# Shaping a nanobody against a sulfur carrier protein

The starting design is a 125-residue nanobody with no reliably predicted position on its target, the sulfur carrier subunit of molybdopterin synthase from Pseudomonadota. All structures and binding outcomes here are computed, not measured.

Target sequence: MNVLYFAWLRTKIGVGEETLELPGGVATVGDFLDWLSSRGPNYLEALQDRSVVRVAVNQEYVSFDHTLSAGDEVALFPPVTGGLGGCG

Starting nanobody: QLQLQESGPGLVKPSETLSLTCTVSGGSISGRYYGWGWIRQPPGKGLEWIGHIFIAIGPEYNPSLENRVTISVDTSKNQFSLKLSSVTAADTAVYYCARIAETDDEDIGFYGDYRGQGTLVTVSS

Structure prediction before any mutation:
């Protein structure tokens, strides 16, 4: 599977893209984020607040309950804050 | 050097669809880490984000406009476009296309690190 990190997720994790094998015991996006968080303190810091992490799988927005498959492309990105054009 | 150029009609009648195209030169529109977006500035007002699209993620639109907005990408022509339906005089503005870079700064993420010169679109009968 291929994992893409955007914005501050990319900065905190330190890479923009990784090719990973889907770990055993990981079924959902939520499980995958838990597993990613365990890889190191930079991953934990980036992923500790799930309310500010959004996920797309194969170019489609998904929930944390979405089932992952081998060969998926997973994009992690923050929500668009201030999505009202500078109105805060 | 990356350049963005807006094109489209400068005058649109009320209730019709505003349609603009942005042509990207000096770089590829296919990059994963850049988004392609539209912003506007109504006369005497600040900048308003309309929406953007990252190819790896999909589109996102300003909630106040989302019922009327479509942004699409044509990678074969290195272009992206805006359609804004059912326009009124309130949609009169200078429209900019922009490249949206992935950053920690959400203001940069809305208004881009590269912008076109802008094109005035007037909604008038």

Numbering is sequential along each chain, not by an antibody scheme, and residues are the nanobody's unless assigned to the target. Each step is compared with the parent, the best design so far.

## The three CDR loops

Q: What do serine in place of Ile55 and asparagine in place of Ala56 do in CDR2?

A: The variant ranks lower and is dropped. Neither design has a dependable pose, so contacts cannot say why.

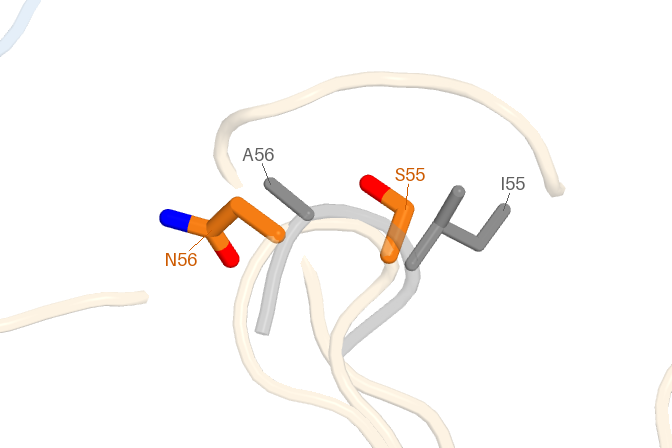
Ser55 and Asn56 in orange over the superimposed parent's gray side chains, with no target residue (otherwise blue) near enough to draw. Throughout, dashed lines are the polar contacts of just the one model drawn; the text follows the consensus of the predictions, so the two can differ.

Q: What about glutamine in place of Glu102, in CDR3?

A: Predicted affinity is lower, so glutamate stays. The substitution removes a charge at similar size, suggesting that the charge helps, but neither pose is clear enough to identify a partner.

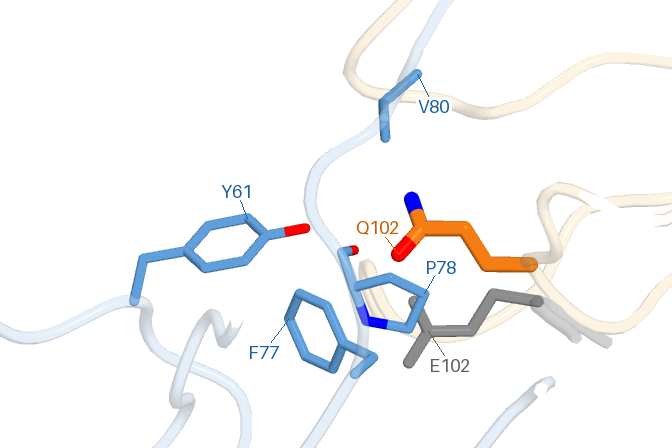
Gln102 with the parent superimposed, near target Tyr61, Phe77, Pro78 and Val80.

Q: Suppose all three loops change, with valine in place of Arg32, phenylalanine in place of Ile55, aspartate in place of Glu106 and tyrosine in place of Phe110?

A: This design is predicted to bind worse and is discarded. Its placement remains uncertain, and no single substitution can be blamed.

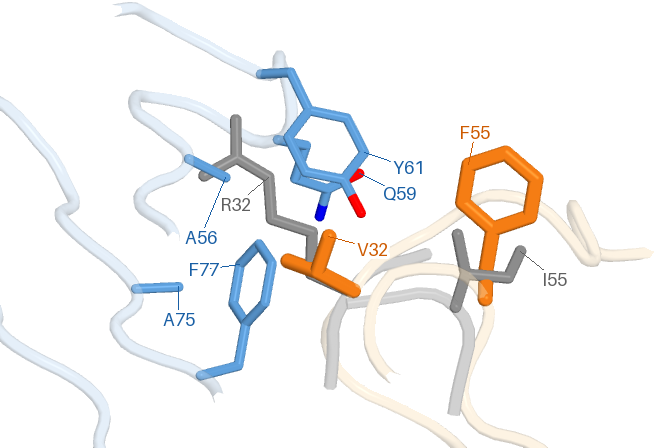
Val32 and Phe55 with the parent superimposed, near target Gln59, Tyr61 and Phe77.

Q: How do tryptophan in place of Phe54, phenylalanine in place of Glu102, and leucine in place of both Thr103 and Phe110 fare?

A: They are predicted to be damaging, and the parent stands. These hydrophobic substitutions in CDR2 and CDR3 leave the pose unresolved.

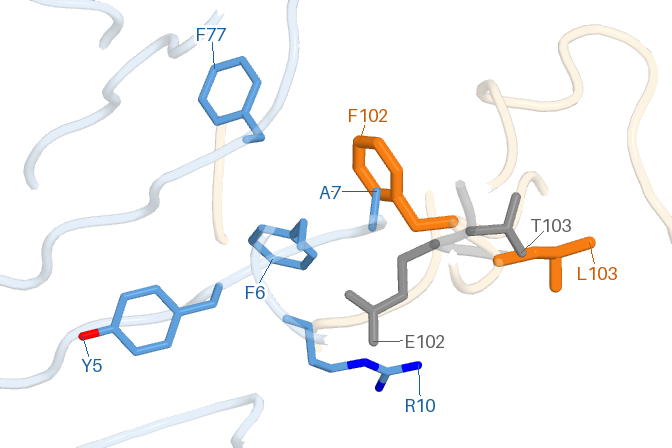
Phe102 and Leu103 near target Phe6, Ala7 and Arg10.

Q: What follows from histidine in place of Tyr33 in CDR1 and proline in place of Gly109 in CDR3?

A: Predicted affinity is higher, and this becomes the parent. A credible pose emerges, with His33 against target Phe6 and Gly16, and Pro109 grazing target Val80 and Thr81. Proline may stiffen the loop, or the smaller histidine ring may fit better, but their effects are not separated.

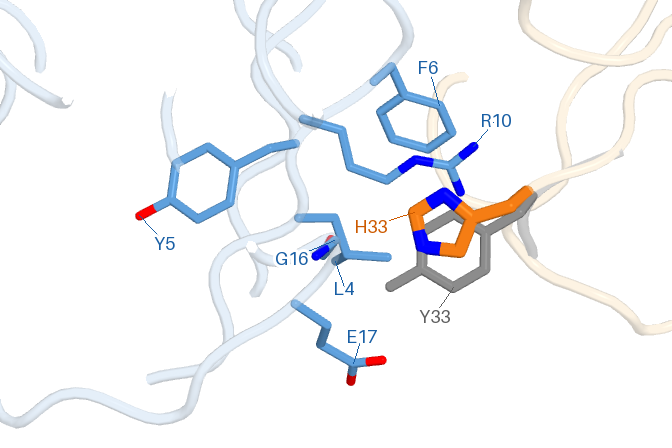
His33 near target Phe6, Arg10 and Gly16.

## CDR3, CDR2 and the target's C-terminal region

Q: What happens with leucine in place of Asp107 and valine in place of Ile108?

A: The pair is predicted to be tolerated, without gain, and is not kept. Asp107's hydrogen bond to target Trp8 gives way to leucine contacts with target Phe6, Phe77 and Val80. Val108 loses Ile108's packing and its backbone bond to target Thr81. New hydrogen bonds from Thr103 and Asp104 may help offset the losses.

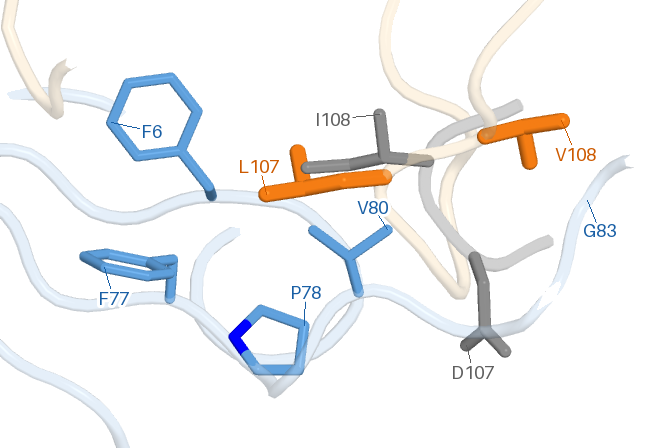
Leu107 and Val108 with the parent superimposed, near target Phe6, Phe77, Val80 and Gly83.

Q: And valine in place of His33, with serine in place of Phe110?

A: The design ranks lower and is set aside, its pose no longer trustworthy. In the parent, His33 meets target Phe6 and Gly16, while Phe110 lies along target Val80 to Gly82. Either ring, or both, may anchor the nanobody.

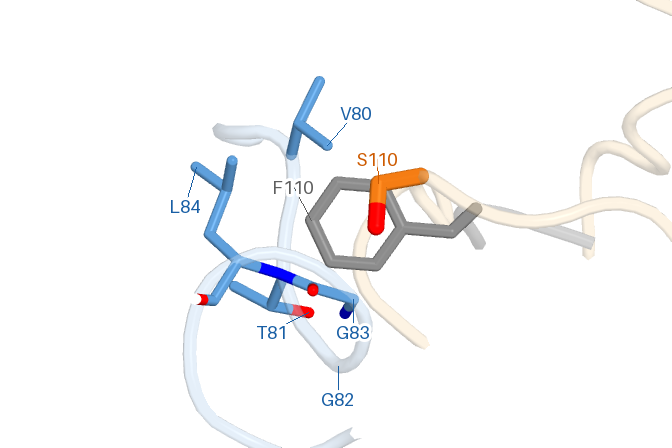
Ser110 beside target Val80 to Leu84.

Q: What comes of histidine in place of Ala56, leucine in place of Ile57, isoleucine in place of Pro59 and phenylalanine in place of Glu106?

A: Predicted affinity is far lower, so the parent remains. There, Ile57 nestles among target Phe6, Tyr61 and Phe77, and Pro59's backbone hydrogen-bonds to that tyrosine. The variant cannot be placed reliably, perhaps because its CDR2 no longer fits this aromatic patch.

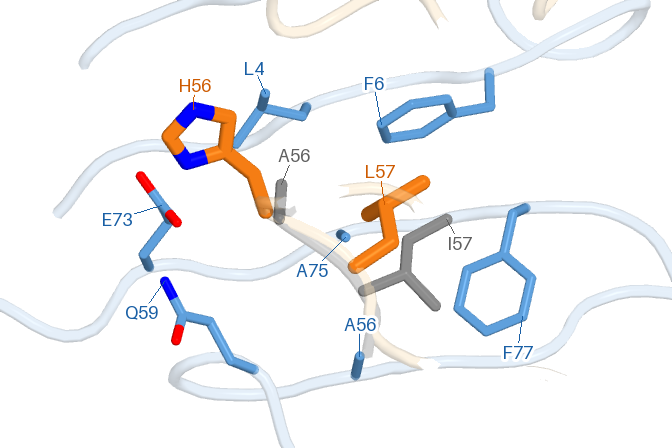
His56 and Leu57 laid onto the parent's pose, near target Leu4, Phe6 and Phe77.

Q: What does valine in place of Gly112 do, late in CDR3?

A: It is predicted to stabilize the complex greatly and is carried forward. Glycine has no lasting contact, whereas valine reaches target Cys87, and framework Trp49 shifts from target Val80 to Leu84. Valine also restricts the backbone, so the gain may reflect a reseating of the target's tail.

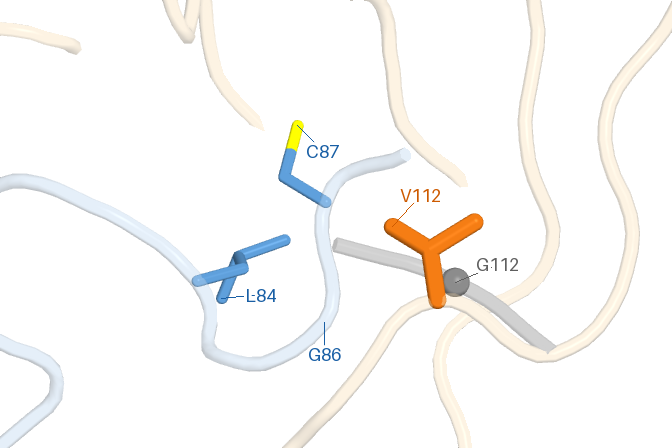
Val112 near target Leu84, Gly86 and Cys87.

## The target's sheet and adjoining loops

Q: How does the design respond to tyrosine in place of His33, serine in place of Ala56, valine in place of Ile57 and threonine in place of Ile108?

A: It is predicted to bind worse, and none is kept. Tyr33 loses target Gly16, Ser56 only skims target Leu4, and position 108 moves from target Gly85 to Gly83. Val57 retains the aromatic patch, but Arg32's salt bridge to target Glu73 disappears. Several small losses may add up.

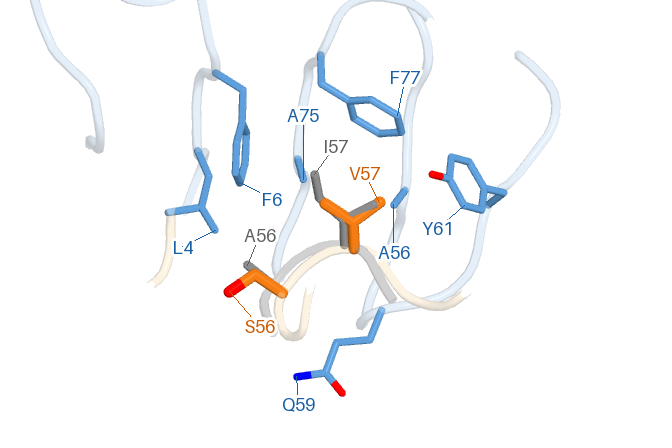
Ser56 and Val57 near target Leu4, Phe6, Tyr61 and Phe77.

Q: What about leucine in place of each of Phe54, Ile55 and Ile108, plus aspartate in place of Thr103?

A: The combination ranks lower and is dropped. Leu54 still meets target Phe6, and Asp103 keeps the backbone bond to target Trp8. The cost may lie elsewhere, since His33, Ala56 and Pro59 lose contacts with target Arg10, Leu4 and Tyr61, respectively.

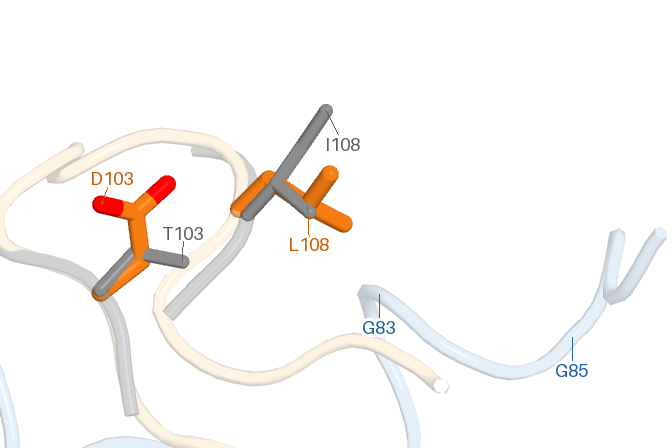
Asp103 and Leu108, with target Gly83 and Gly85.

Q: What is the effect of tyrosine in place of Ala56 alone?

A: It is predicted to destabilize the complex, so alanine stays. Both touch target Leu4, but with tyrosine, Arg32 loses its salt bridge and Phe54 leaves target Phe6. The bulky ring probably displaces its neighbours.

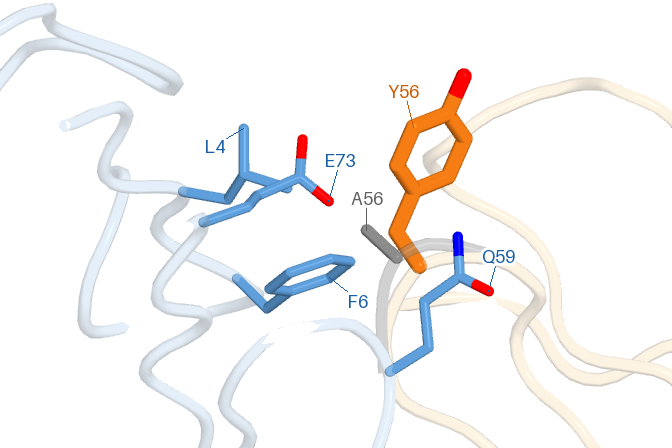
Tyr56 near target Leu4, Phe6, Gln59 and Glu73.

Q: And serine in place of Phe110 by itself?

A: The variant is predicted to bind far worse and is rejected. Phe110 sits among target Phe6, Ala7, Pro78 and Val80, its backbone hydrogen-bonded to target Gly85. Serine merely brushes that glycine, and its small polar side chain presumably leaves the hydrophobic hollow unfilled.

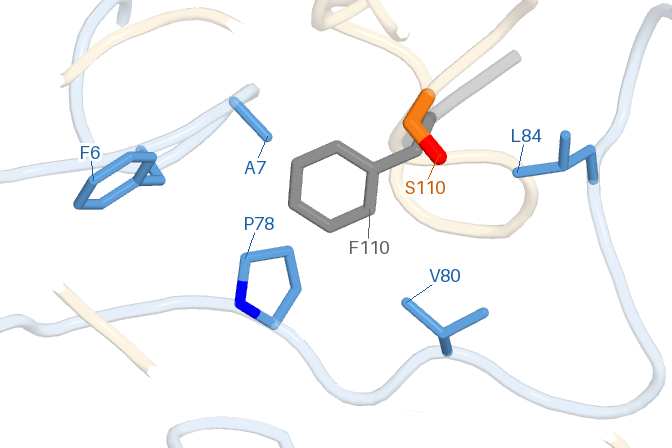
Ser110 near target Phe6, Ala7, Pro78 and Val80.

Q: How do threonine in place of Ala56 and leucine in place of Ile57 fare?

A: They rank far lower and are not adopted. Both keep their predecessors' partners, and leucine adds the target's Ala56. However, His33 loses target Arg10 and Gly16, and Phe54 loses target Phe6. Altered branching may shift the loops, though the contacts hardly explain so large a drop.

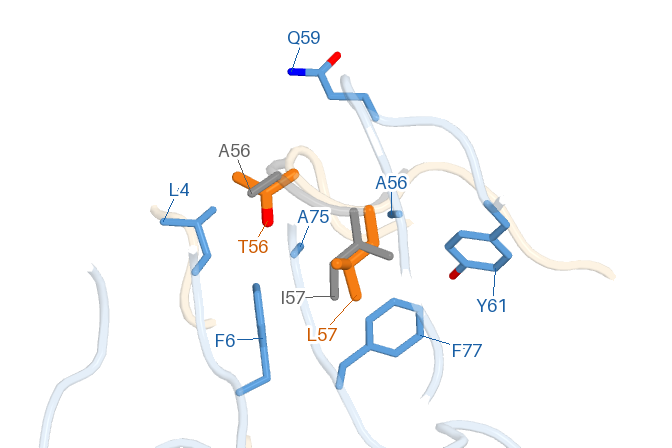
Thr56 and Leu57 near target Leu4, Phe6, Tyr61 and Phe77.

## The glycine-rich tail and the aromatic patch

Q: What results from glutamate in place of Gly31, serine in place of Thr103, glutamate in place of Asp107 and tyrosine in place of Ile108?

A: The set is predicted to be advantageous, and all four enter the parent. Glu31 has no persistent contact, Ser103 preserves the backbone bond to target Trp8, and Glu107 grazes target Thr81. Tyr108, like isoleucine, rests on target Gly85, now joined by Tyr111, while Trp49 and Glu60 gain target Val80. A more snugly held tail may explain the benefit.

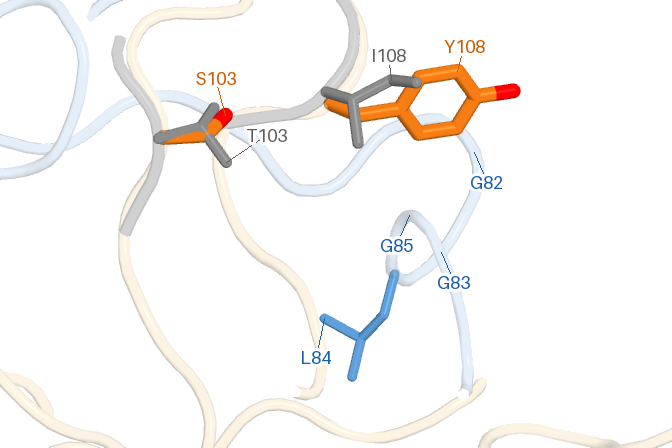
Ser103 and Tyr108, with target Gly82 to Gly85.

Q: What do glycine in place of Ala101 and valine in place of Tyr108 do?

A: Predicted affinity is about the same, and the parent is retained. Position 101 has no regular partner either way. Valine gives up target Gly85, suggesting that this tyrosine contact is dispensable.

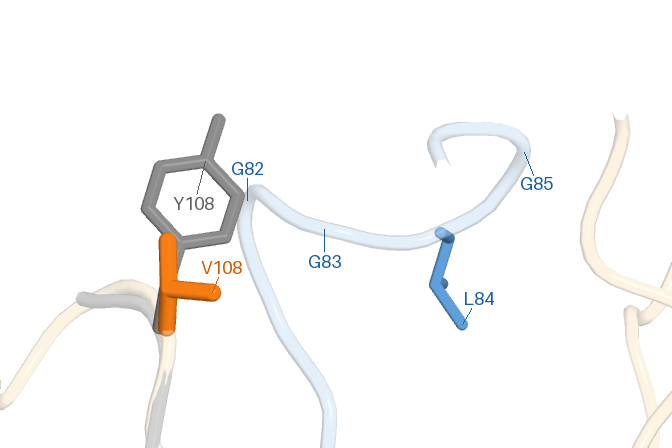
Val108 near target Gly82 to Gly85.

Q: What happens with tyrosine in place of Ile57?

A: It is predicted to be damaging, so isoleucine stays. Tyrosine keeps the aromatic patch and adds target Ala75, but Phe110 loses target Phe6 and the nanobody's Ala56 leaves target Leu4. The larger ring may crowd a shared surface.

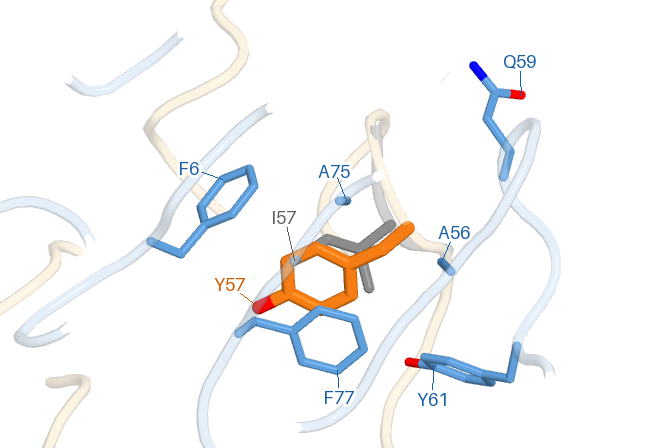
Tyr57 near target Phe6, Tyr61, Ala75 and Phe77.

Q: What about tryptophan in place of Arg32, leucine in place of Ile57, serine in place of Asp104 and histidine in place of Val112?

A: Predicted affinity is lower, leaving the parent unchanged. Trp32 forfeits the salt bridge and takes over target Phe6 and Gly16 from His33. Ser104 loses a hydrogen bond to target Thr11, Leu57 keeps the aromatic patch, and His112 only skims the tail, as valine does in this parent. The lost polar bonds may outweigh the added packing.

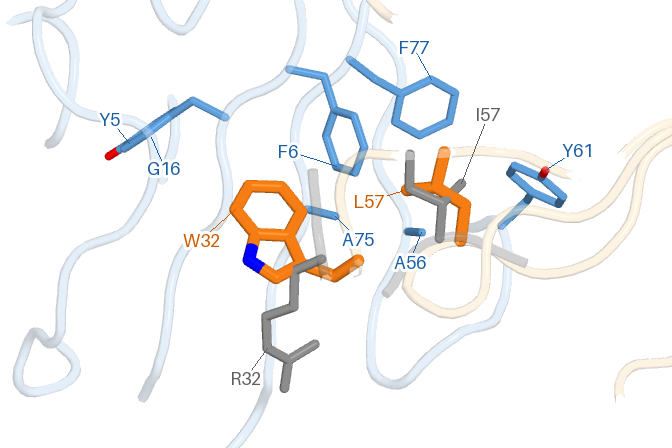
Trp32 and Leu57 near target Phe6, Gly16, Tyr61 and Phe77.

Q: What does glutamine in place of Tyr111 do?

A: It ranks about level with the parent and is not carried forward. Both side chains lie against target Gly85, so a ring seems unnecessary here. Glu60 loses its salt bridge to target Arg54 without evident cost.

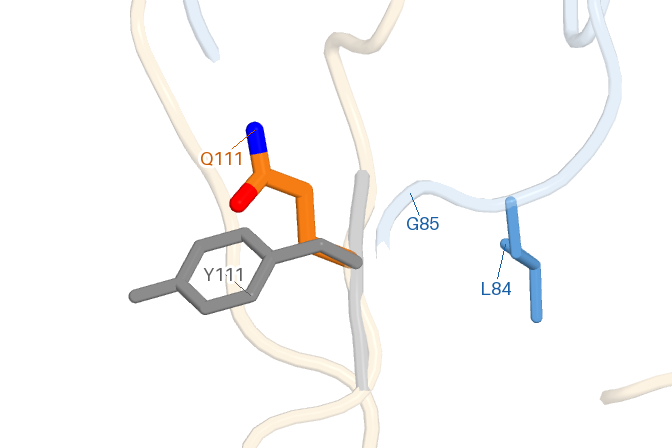
Gln111 beside target Leu84 and Gly85.

## The whole interface

The best design carries Glu31, His33, Ser103, Glu107, Tyr108, Pro109 and Val112. It ranks far higher than the start, and its interface is confidently predicted.

Final sequence: QLQLQESGPGLVKPSETLSLTCTVSGGSISERHYGWGWIRQPPGKGLEWIGHIFIAIGPEYNPSLENRVTISVDTSKNQFSLKLSSVTAADTAVYYCARIAESDDEEYPFYVDYRGQGTLVTVSS

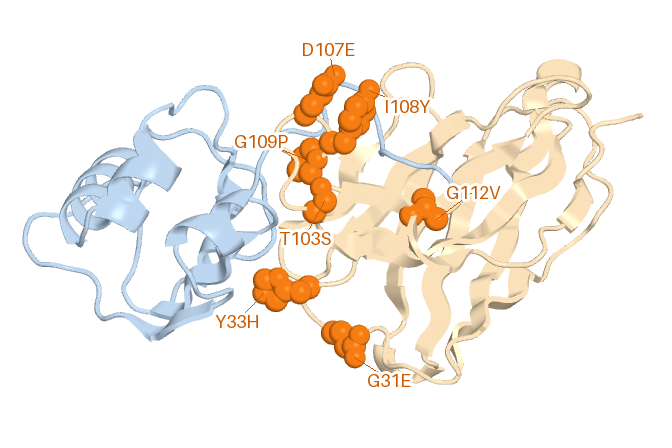
The final complex, with the target pale blue, the nanobody pale orange and substituted side chains as orange spheres.

The predictions favor closely fitted hydrophobic side chains around target Phe6: phenylalanine at 110, isoleucine at 57 and a small alanine at 56, with His33 and Phe54 alongside. They also favor Pro109, whose gain is shared with His33, and valine over glycine at 112, near the target's tail, which framework Ile39, Leu47 and Trp49 help cradle.

Around this core, the favored design matches charges, pairing Arg32 with target Glu73, Glu102 with target Arg10 and Glu106 with target Lys12. Positions 108 and 111 appear more permissive. The predictions argue against a small polar residue at 110, bulky rings at 56 or 57, and neutralizing Glu102. An added contact seems to be worth little when it pushes neighbouring residues off the target.